Engineer: A phenylalanine beside a tryptophan on one helix marks this site on a DUF4259 domain-containing protein from Corynebacterium. The binder is a nanobody, numbered sequentially rather than by an antibody scheme.

Target: MGFWDVGPFDNSAALELVEDLRAGRFSLDVFRFRCAGSAAPDADDAAVVIALNALLTRPEERPAGIGEAELAEIDTAFNRSWLRKQAREILDAEHSSLYAHWEATGEAEEWVRATRGLTRILR

Starting nanobody: QVQLVESGGGLVQPGGSLRLSCAASGSTSSIYPMGWYRQAPGEQRESVASMINNGLALYADSVKGRFTISRDNAKNTVALQMNSLKPEDTAVYYCHAEVDLNGESEDYWGQGTQVTVSS

Predicted complex (target, then binder):
């Protein structure tokens, strides 16, 4: 797992997502199909969910090269709802290996604080 | 208020075929995607095949070329034709649907149907 801080883009999976979005290689339908096979998403998939929520809710903080065009197929009410539901599962300590990762480092409270705002904004 | 009912599971020899069916009832507008997942004892549930809104079929790599998903939108049914079955295909197969309720996603699961591939 390549995580170096608690922010939504402070990890390898989120940076790979950004590169795939820039190149037009990312499909939320394909991602969702792959994720729905798990009882809970693994840490890398969880990081992608969190990064997608951040891209939709904080346009002023988007990485370079990610604008409305790159997010057009993702930015629907249905997809926002799905991403918000997944983020809430990820923040549930009983179901999330990413939560367990941050608990093991002693940074869970900071990570939860940084991440919870993303789920509330996507109402 | 969607109910999913699976049928068509059973015992079959390696190399054999089965056809699973899933019927959705209740509010049926905006049921997408609709497809199949499976879980073997002691393993996590995995994706098998799904039909998404634009009619595109998605398959797990392990079943490509052997399984075919089809959908009858008039009847809100989805079927999975499973050919060249292998012992590793043994699992409980679940029908799954994601429903758009005025912009809110909700997911529904069937009870599951057992598929056993064994001599």
């Amino acid at each position: 797992m390549g995580f170096w801080d608690v922010g939504p883009f402070d990890n390898s999976a989120a940076l790979e997502l950004v590169e795939d979005l820039r190149a037009g290689r990312f499909s939320l339908d394909v991602f969702r199909f792959r994720c729905a096979g798990s009882a809970a998403p693994d840490a890398d998939d969880a990081a992608v969910v969190i990064a997608l929520n951040a891209l939709l809710t904080r346009p002023e903080e988007r990485p370079a090269g990610i604008g409305e065009a790159e997010l057009a197929e993702i930015d629907t009410a249905f997809n926002r709802s799905w991403l918000r539901k997944q983020a809430r599962e990820i923040l549930d300590a009983e179901h999330s290996s990413l939560y367990a990762h941050w608990e093991a480092t002693g940074e869970a409270e900071e990570w939860v604080r940084a991440t919870r705002g993303l789920t509330r904004i996507l109402r | 208020q969607v109910q999913l009912v699976e049928s068509g599971g059973g015992l079959v020899q390696p190399g054999g075929s089965l056809r699973l069916s899933c019927a959705a009832s209740g509010s049926t507008s905006s049921i997408y995607p609709m497809g199949w997942y499976r879980q073997a004892p002691g393993e996590q549930r995995e994706s098998v095949a799904s039909m998404i809104n634009n009619g595109l079929a998605l398959y797990a790599d392990s079943v490509k070329g052997r399984f075919t998903i089809s959908r009858d939108n008039a009847k809100n049914t989805v079927a999975l034709q499973m050919n060249s079955l292998k012992p590793e295909d043994t699992a409980v197969y679940y029908c799954h649907a994601e429903v758009d309720l005025n912009g809110e996603s909700e997911d529904y699961w069937g009870q599951g149907t057992q598929v056993t591939v064994s001599s």

How do they meet?

Analyst: The nanobody's CDR3 lies against that pair, target Phe78 and Trp82, and reaches Ser81, Arg84 and Lys85. Its CDR2 and framework cover target Asp29, Val30 and Phe33, plus Ala36 and Gly37 in a loop. All structures and outcomes here are computed, not measured, and may be mistaken. Each trial is compared with the reference, the best design so far.

Engineer: What does Leu58→Trp do in CDR2?

Analyst: It ranks far lower. Leu58 rests against target Val30 and Phe33, whereas the variant has no reliable pose. The indole may be too bulky for that hydrophobic patch.

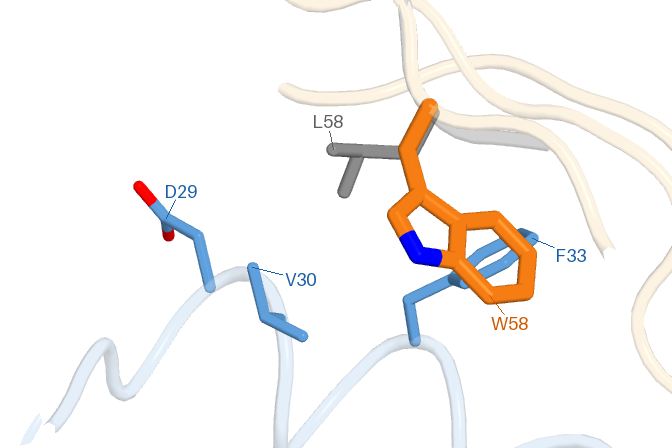
Leu58→Trp overlaid on the reference pose near target Asp29, Val30 and Phe33, with the old side chain gray, the new one orange and target residues blue. Dashes in these pictures mark polar contacts in a single prediction; the text follows the consensus of the predictions, so the two can differ.

Engineer: And Asp107→Ser in CDR3?

Analyst: Predicted affinity rises, making this the reference. Aspartate forms a salt bridge with target Lys85, which serine only grazes. The contacts don't explain the gain, though the bridge may not repay the cost of stripping water from the carboxylate.

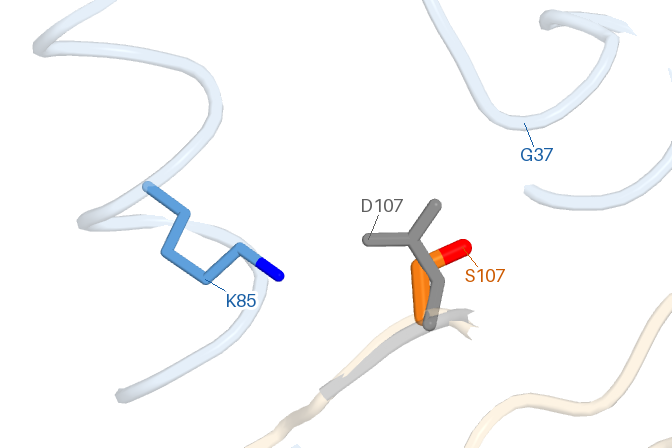
Asp107→Ser beside target Gly37 and Lys85.

Engineer: What about Tyr32→Glu, Ile52→Met and Glu104→Asp, one in each CDR?

Analyst: The ranking hardly moves, so the reference stays. Position 32 loses its hydrogen bond to target Asp29 but still meets Phe78, and Met52 lies against Asp29 as isoleucine does. Position 104 trades a hydrogen bond to target Ser81 for a salt bridge with Arg88. Binder Leu56 and Leu58 also reach Asp29, while binder Asp100 leaves Phe78, so gains and losses may cancel.

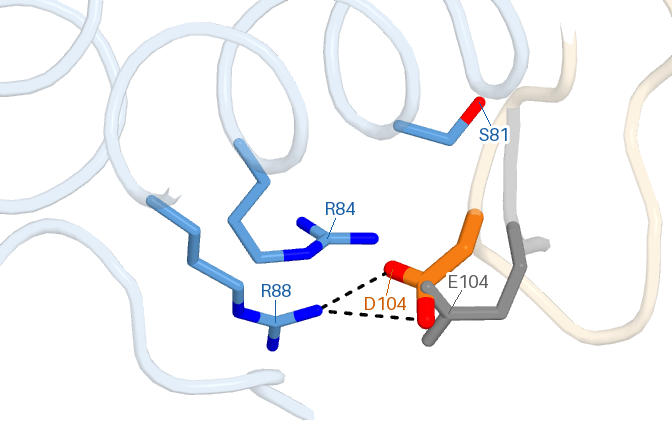
Glu104→Asp near target Ser81, Arg84 and Arg88, with the old binder overlaid on the new pose.

Engineer: How does Asp100→Asn fare in CDR3?

Analyst: It ranks about level and is not kept. Both side chains sit against target Phe78, and the amide adds a hydrogen bond to Ser81. The negative charge seems dispensable here.

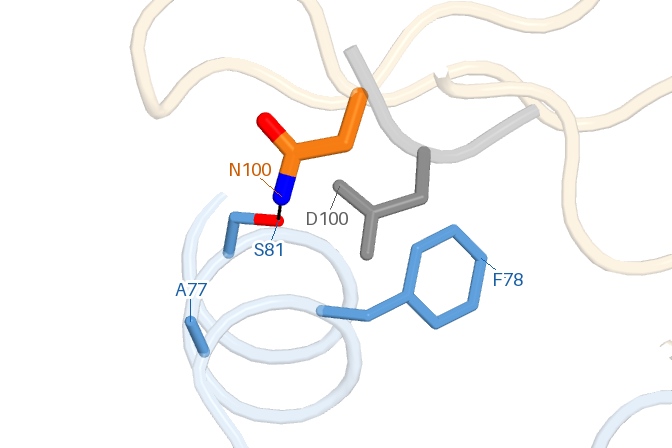
Asp100→Asn with target Ala77, Phe78 and Ser81.

Engineer: Suppose CDR3 takes Glu98→Gln, Glu104→Gly and Ser105→Gly.

Analyst: Predicted affinity falls steeply. Position 98 keeps target Phe78 but loses Trp82, and position 104 loses its hydrogen bond to Ser81. Binder Ser105 nestles against target Phe78, Ser81 and Trp82, with its backbone hydrogen-bonded to Ser81 and Lys85, whereas glycine merely brushes Lys85. Adjacent glycines probably loosen the loop too, but no single mutation can be blamed.

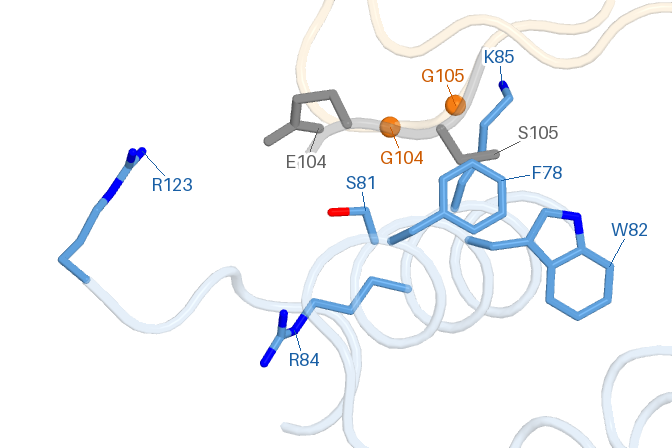
Ser105→Gly and Glu104→Gly with target Phe78, Ser81, Trp82 and Lys85.

Engineer: What happens with Ser107→Thr?

Analyst: Predicted affinity is essentially unchanged, and serine stays. Its faint touch on target Lys85 gives way to no lasting contact. Either small, neutral residue appears acceptable at this edge of the interface.

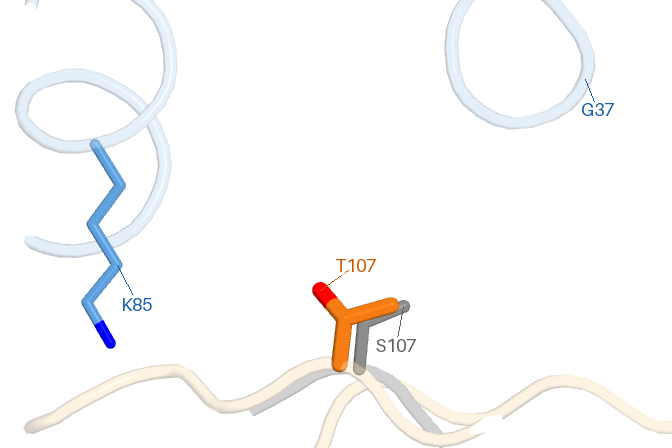
Ser107→Thr near target Gly37 and Lys85.

Engineer: And Tyr32→Ser, Tyr59→Lys and Ser105→Arg, across the three CDRs?

Analyst: That set underperforms by a wide margin in silico and cannot be placed with confidence. In the reference, binder Tyr32 links the two helices by hydrogen-bonding to target Asp29 and leaning on Phe78, while binder Tyr59 only skims Phe33. Serine is probably too short to make that link, and arginine at 105 may be repelled by target Lys85, but the effects are not separable.

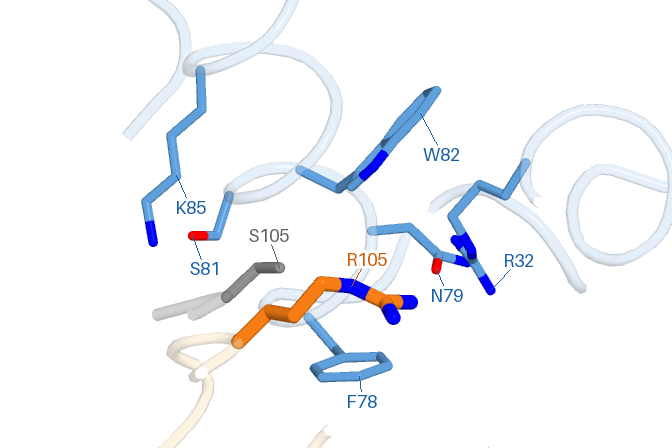
Ser105→Arg among target Arg32, Phe78, Ser81, Trp82 and Lys85.

Engineer: What of Leu58→Arg in CDR2, with Ser105→Pro and Glu106→Val in CDR3?

Analyst: It ranks far below the reference, with no dependable pose to inspect. Arginine would bring charge to the nonpolar patch of target Val30 and Phe33. Proline restricts the backbone and lacks an amide hydrogen, which could disturb the bonds from position 105 to target Ser81 and Lys85. Valine removes an acid that lightly touches Lys85. Any of these could contribute.

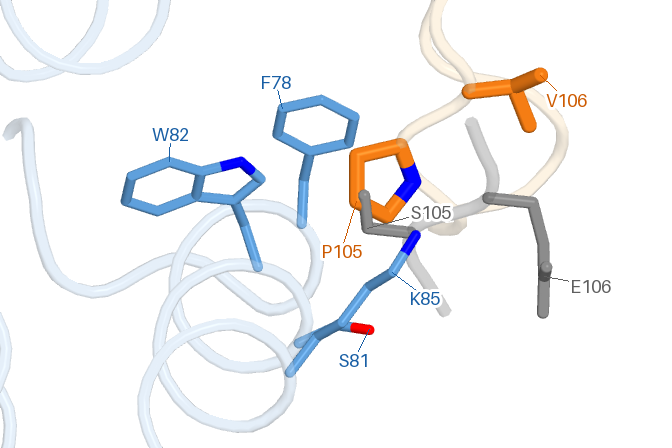
Ser105→Pro and Glu106→Val beside target Phe78, Ser81, Trp82 and Lys85.

Engineer: How about Tyr32→Val, Glu98→Pro and Ser105→Pro?

Analyst: Predicted affinity drops sharply, and the placement is again uncertain. Valine cannot supply tyrosine's hydrogen bond to target Asp29. The prolines replace residues that both lie against target Phe78 and Trp82, and may distort CDR3.

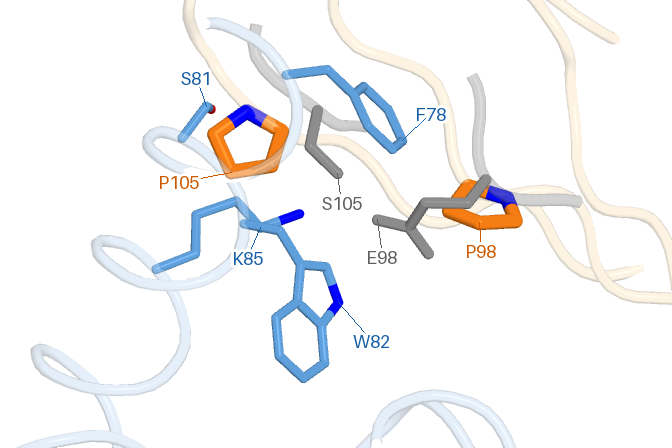
Ser105→Pro and Glu98→Pro overlaid on the reference pose, with target Phe78, Ser81, Trp82 and Lys85.

Engineer: What follows from Thr28→Val in CDR1, with Ile52→Phe and Ser105→Tyr?

Analyst: This variant outperforms the reference in silico and replaces it. Tyr105 keeps serine's packing against target Phe78, Ser81 and Trp82 and the backbone hydrogen bond to Ser81, though not the one to Lys85. Phe52 still meets target Asp29, and position 28 stays off the interface. Binder Glu98 leaves the aromatic pair for a salt bridge with target Arg32. A ring at 105 plausibly suits those aromatic neighbours, but the credit belongs to the set.

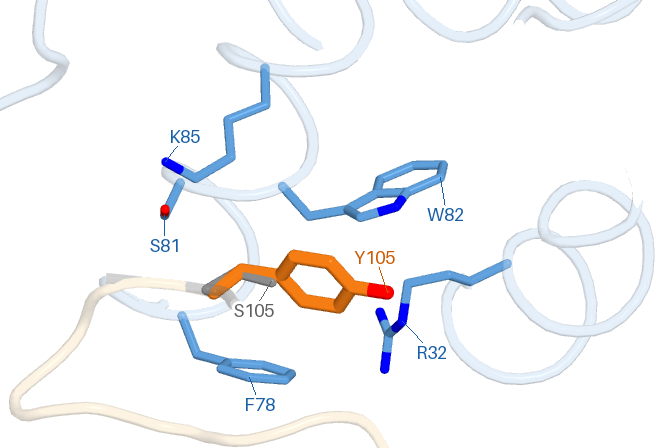
Ser105→Tyr with target Arg32, Phe78, Ser81, Trp82 and Lys85.

Engineer: And Pro33→Ala in CDR1, Ala57→Thr in CDR2 and Glu104→Asp?

Analyst: They rank higher, and all three enter the reference. Positions 33 and 57 make no stable target contact before or after, and Asp104 retains glutamate's hydrogen bond to target Ser81 and salt bridge with Lys85. The gains lie elsewhere, as binder Tyr105 reaches target Arg32 and framework Trp109 meets target Gly37. The loops may settle differently, though which mutation is responsible is unclear.

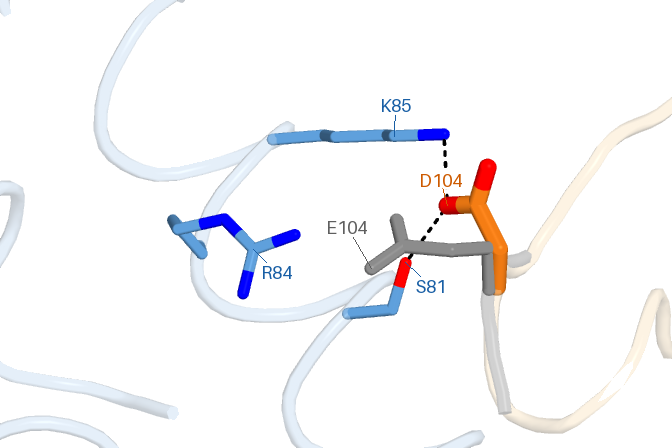
Glu104→Asp beside target Ser81, Arg84 and Lys85.

Engineer: What about Leu56→Val in CDR2, with Val99→Ala and Asp100→Arg in CDR3?

Analyst: Predicted affinity falls. Position 56 loses its slight contact with target Asp29, position 99 still grazes Phe78, and Arg100 spreads from Phe78 onto Ala77 and Ser81. Binder Gly103 and Asp104 gain bonds to target Arg84, and binder Tyr37 replaces Ser47 in bonding to the backbone of target Phe33. However, binder Tyr32 stops packing against Asp29, and Gly103 loses its backbone hydrogen bond to the Phe78 backbone. Those losses may outweigh the additions.

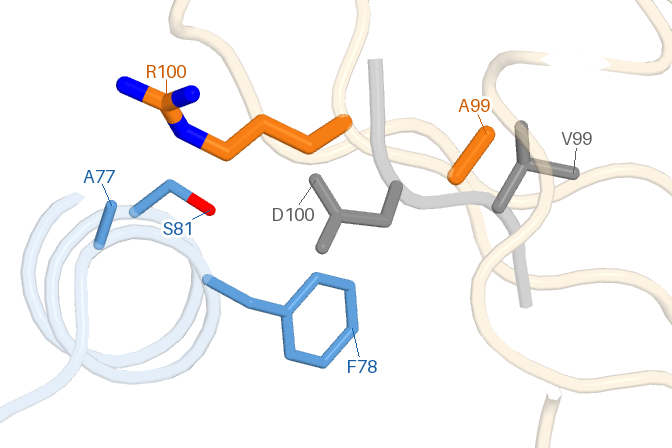
Asp100→Arg and Val99→Ala near target Ala77, Phe78 and Ser81.

Engineer: How do Phe52→Met, Leu58→Ile and Gly103→Ile fare?

Analyst: They underperform in silico, so the reference holds. Met52 keeps target Asp29, and Ile58 adds Asp29 to its contacts with Val30 and Phe33. In CDR3, Ile103 touches target Ala77 but lacks glycine's backbone bond to Phe78. A branched residue may resist the turn that glycine allows, although this trial doesn't isolate it.

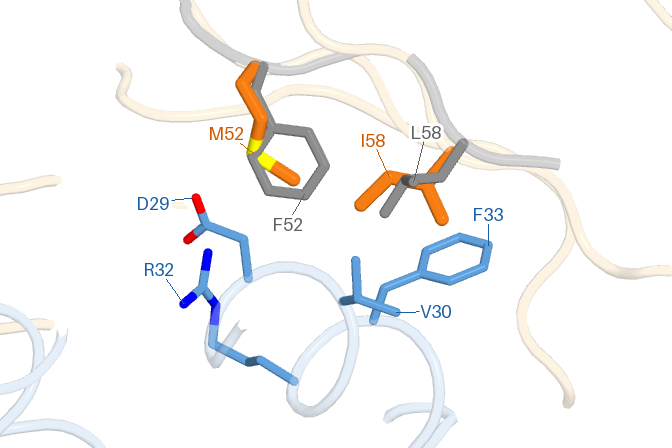
Leu58→Ile and Phe52→Met with target Asp29, Val30, Arg32 and Phe33.

Engineer: What does Tyr59→Trp do in CDR2?

Analyst: It ranks about the same and is not carried forward. Either ring only skims target Phe33, so the larger one apparently has little to add.

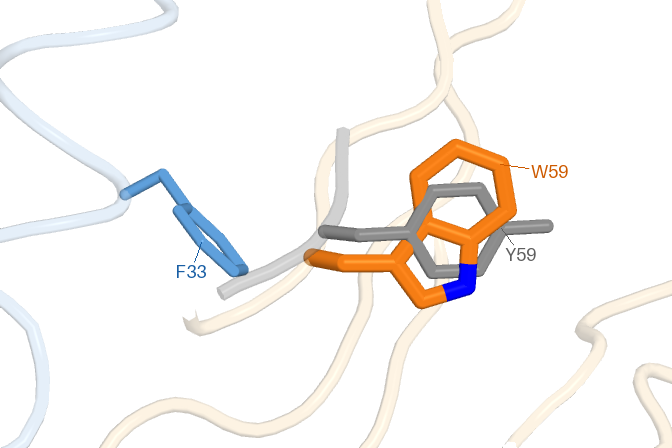
Tyr59→Trp near target Phe33.

Engineer: And Glu98→Pro on its own?

Analyst: It ranks far lower. Glu98 lies against target Arg32 and forms a salt bridge with it, while the proline variant has no trustworthy pose. Lost charge pairing, a distorted CDR3 base or both could be the cause.

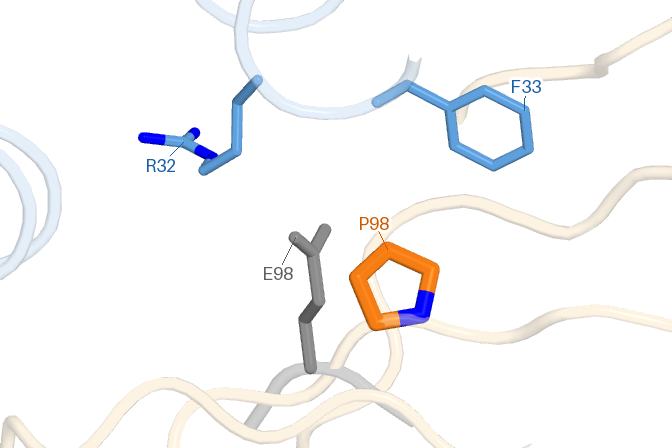
Glu98→Pro beside target Arg32 and Phe33.

Engineer: Which design comes out best overall?

Analyst: The one carrying Thr28→Val, Pro33→Ala, Ile52→Phe, Ala57→Thr, Glu104→Asp, Ser105→Tyr and Asp107→Ser. It ranks far above the start, with a confidently predicted interface.

Final nanobody: QVQLVESGGGLVQPGGSLRLSCAASGSVSSIYAMGWYRQAPGEQRESVASMFNNGLTLYADSVKGRFTISRDNAKNTVALQMNSLKPEDTAVYYCHAEVDLNGDYESYWGQGTQVTVSS

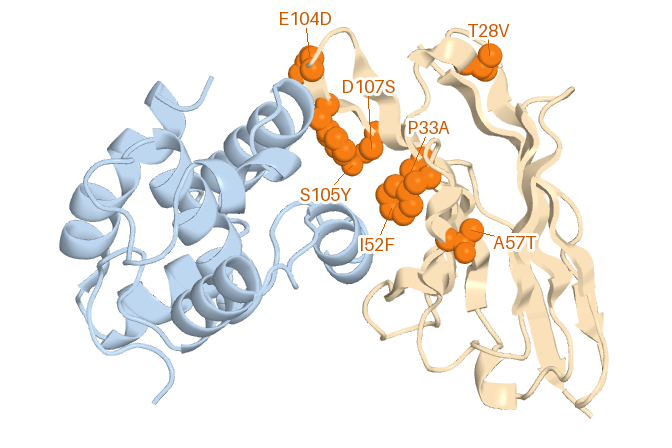
The whole final complex, with the target pale blue, the binder pale orange and side chains that differ from the start as orange spheres.

Engineer: So what does this target want from a binder?

Analyst: The predictions favor aromatic residues around target Phe78, with binder Tyr32 also hydrogen-bonding to Asp29 and binder Tyr105 also covering Trp82 and Arg32. They favor acids in particular places, with binder Glu98 facing target Arg32 and binder Asp104 and Glu106 facing Lys85, but a small neutral residue at 107. Binder Gly103 supplies a backbone bond to Phe78. On the other helix, target Val30 and Phe33 suit a medium-sized hydrophobic residue such as Leu58, supported by binder Ser47, Ser50 and Phe52. Binder positions 59 and 100 tolerate conservative changes.

The clearest things to avoid are tryptophan at 58 and proline at 98. With less certainty, since they appear only in combinations, the predictions also disfavor glycine, proline or arginine at 105, small residues at 32, arginine at 58 or 100, and a branched residue at 103.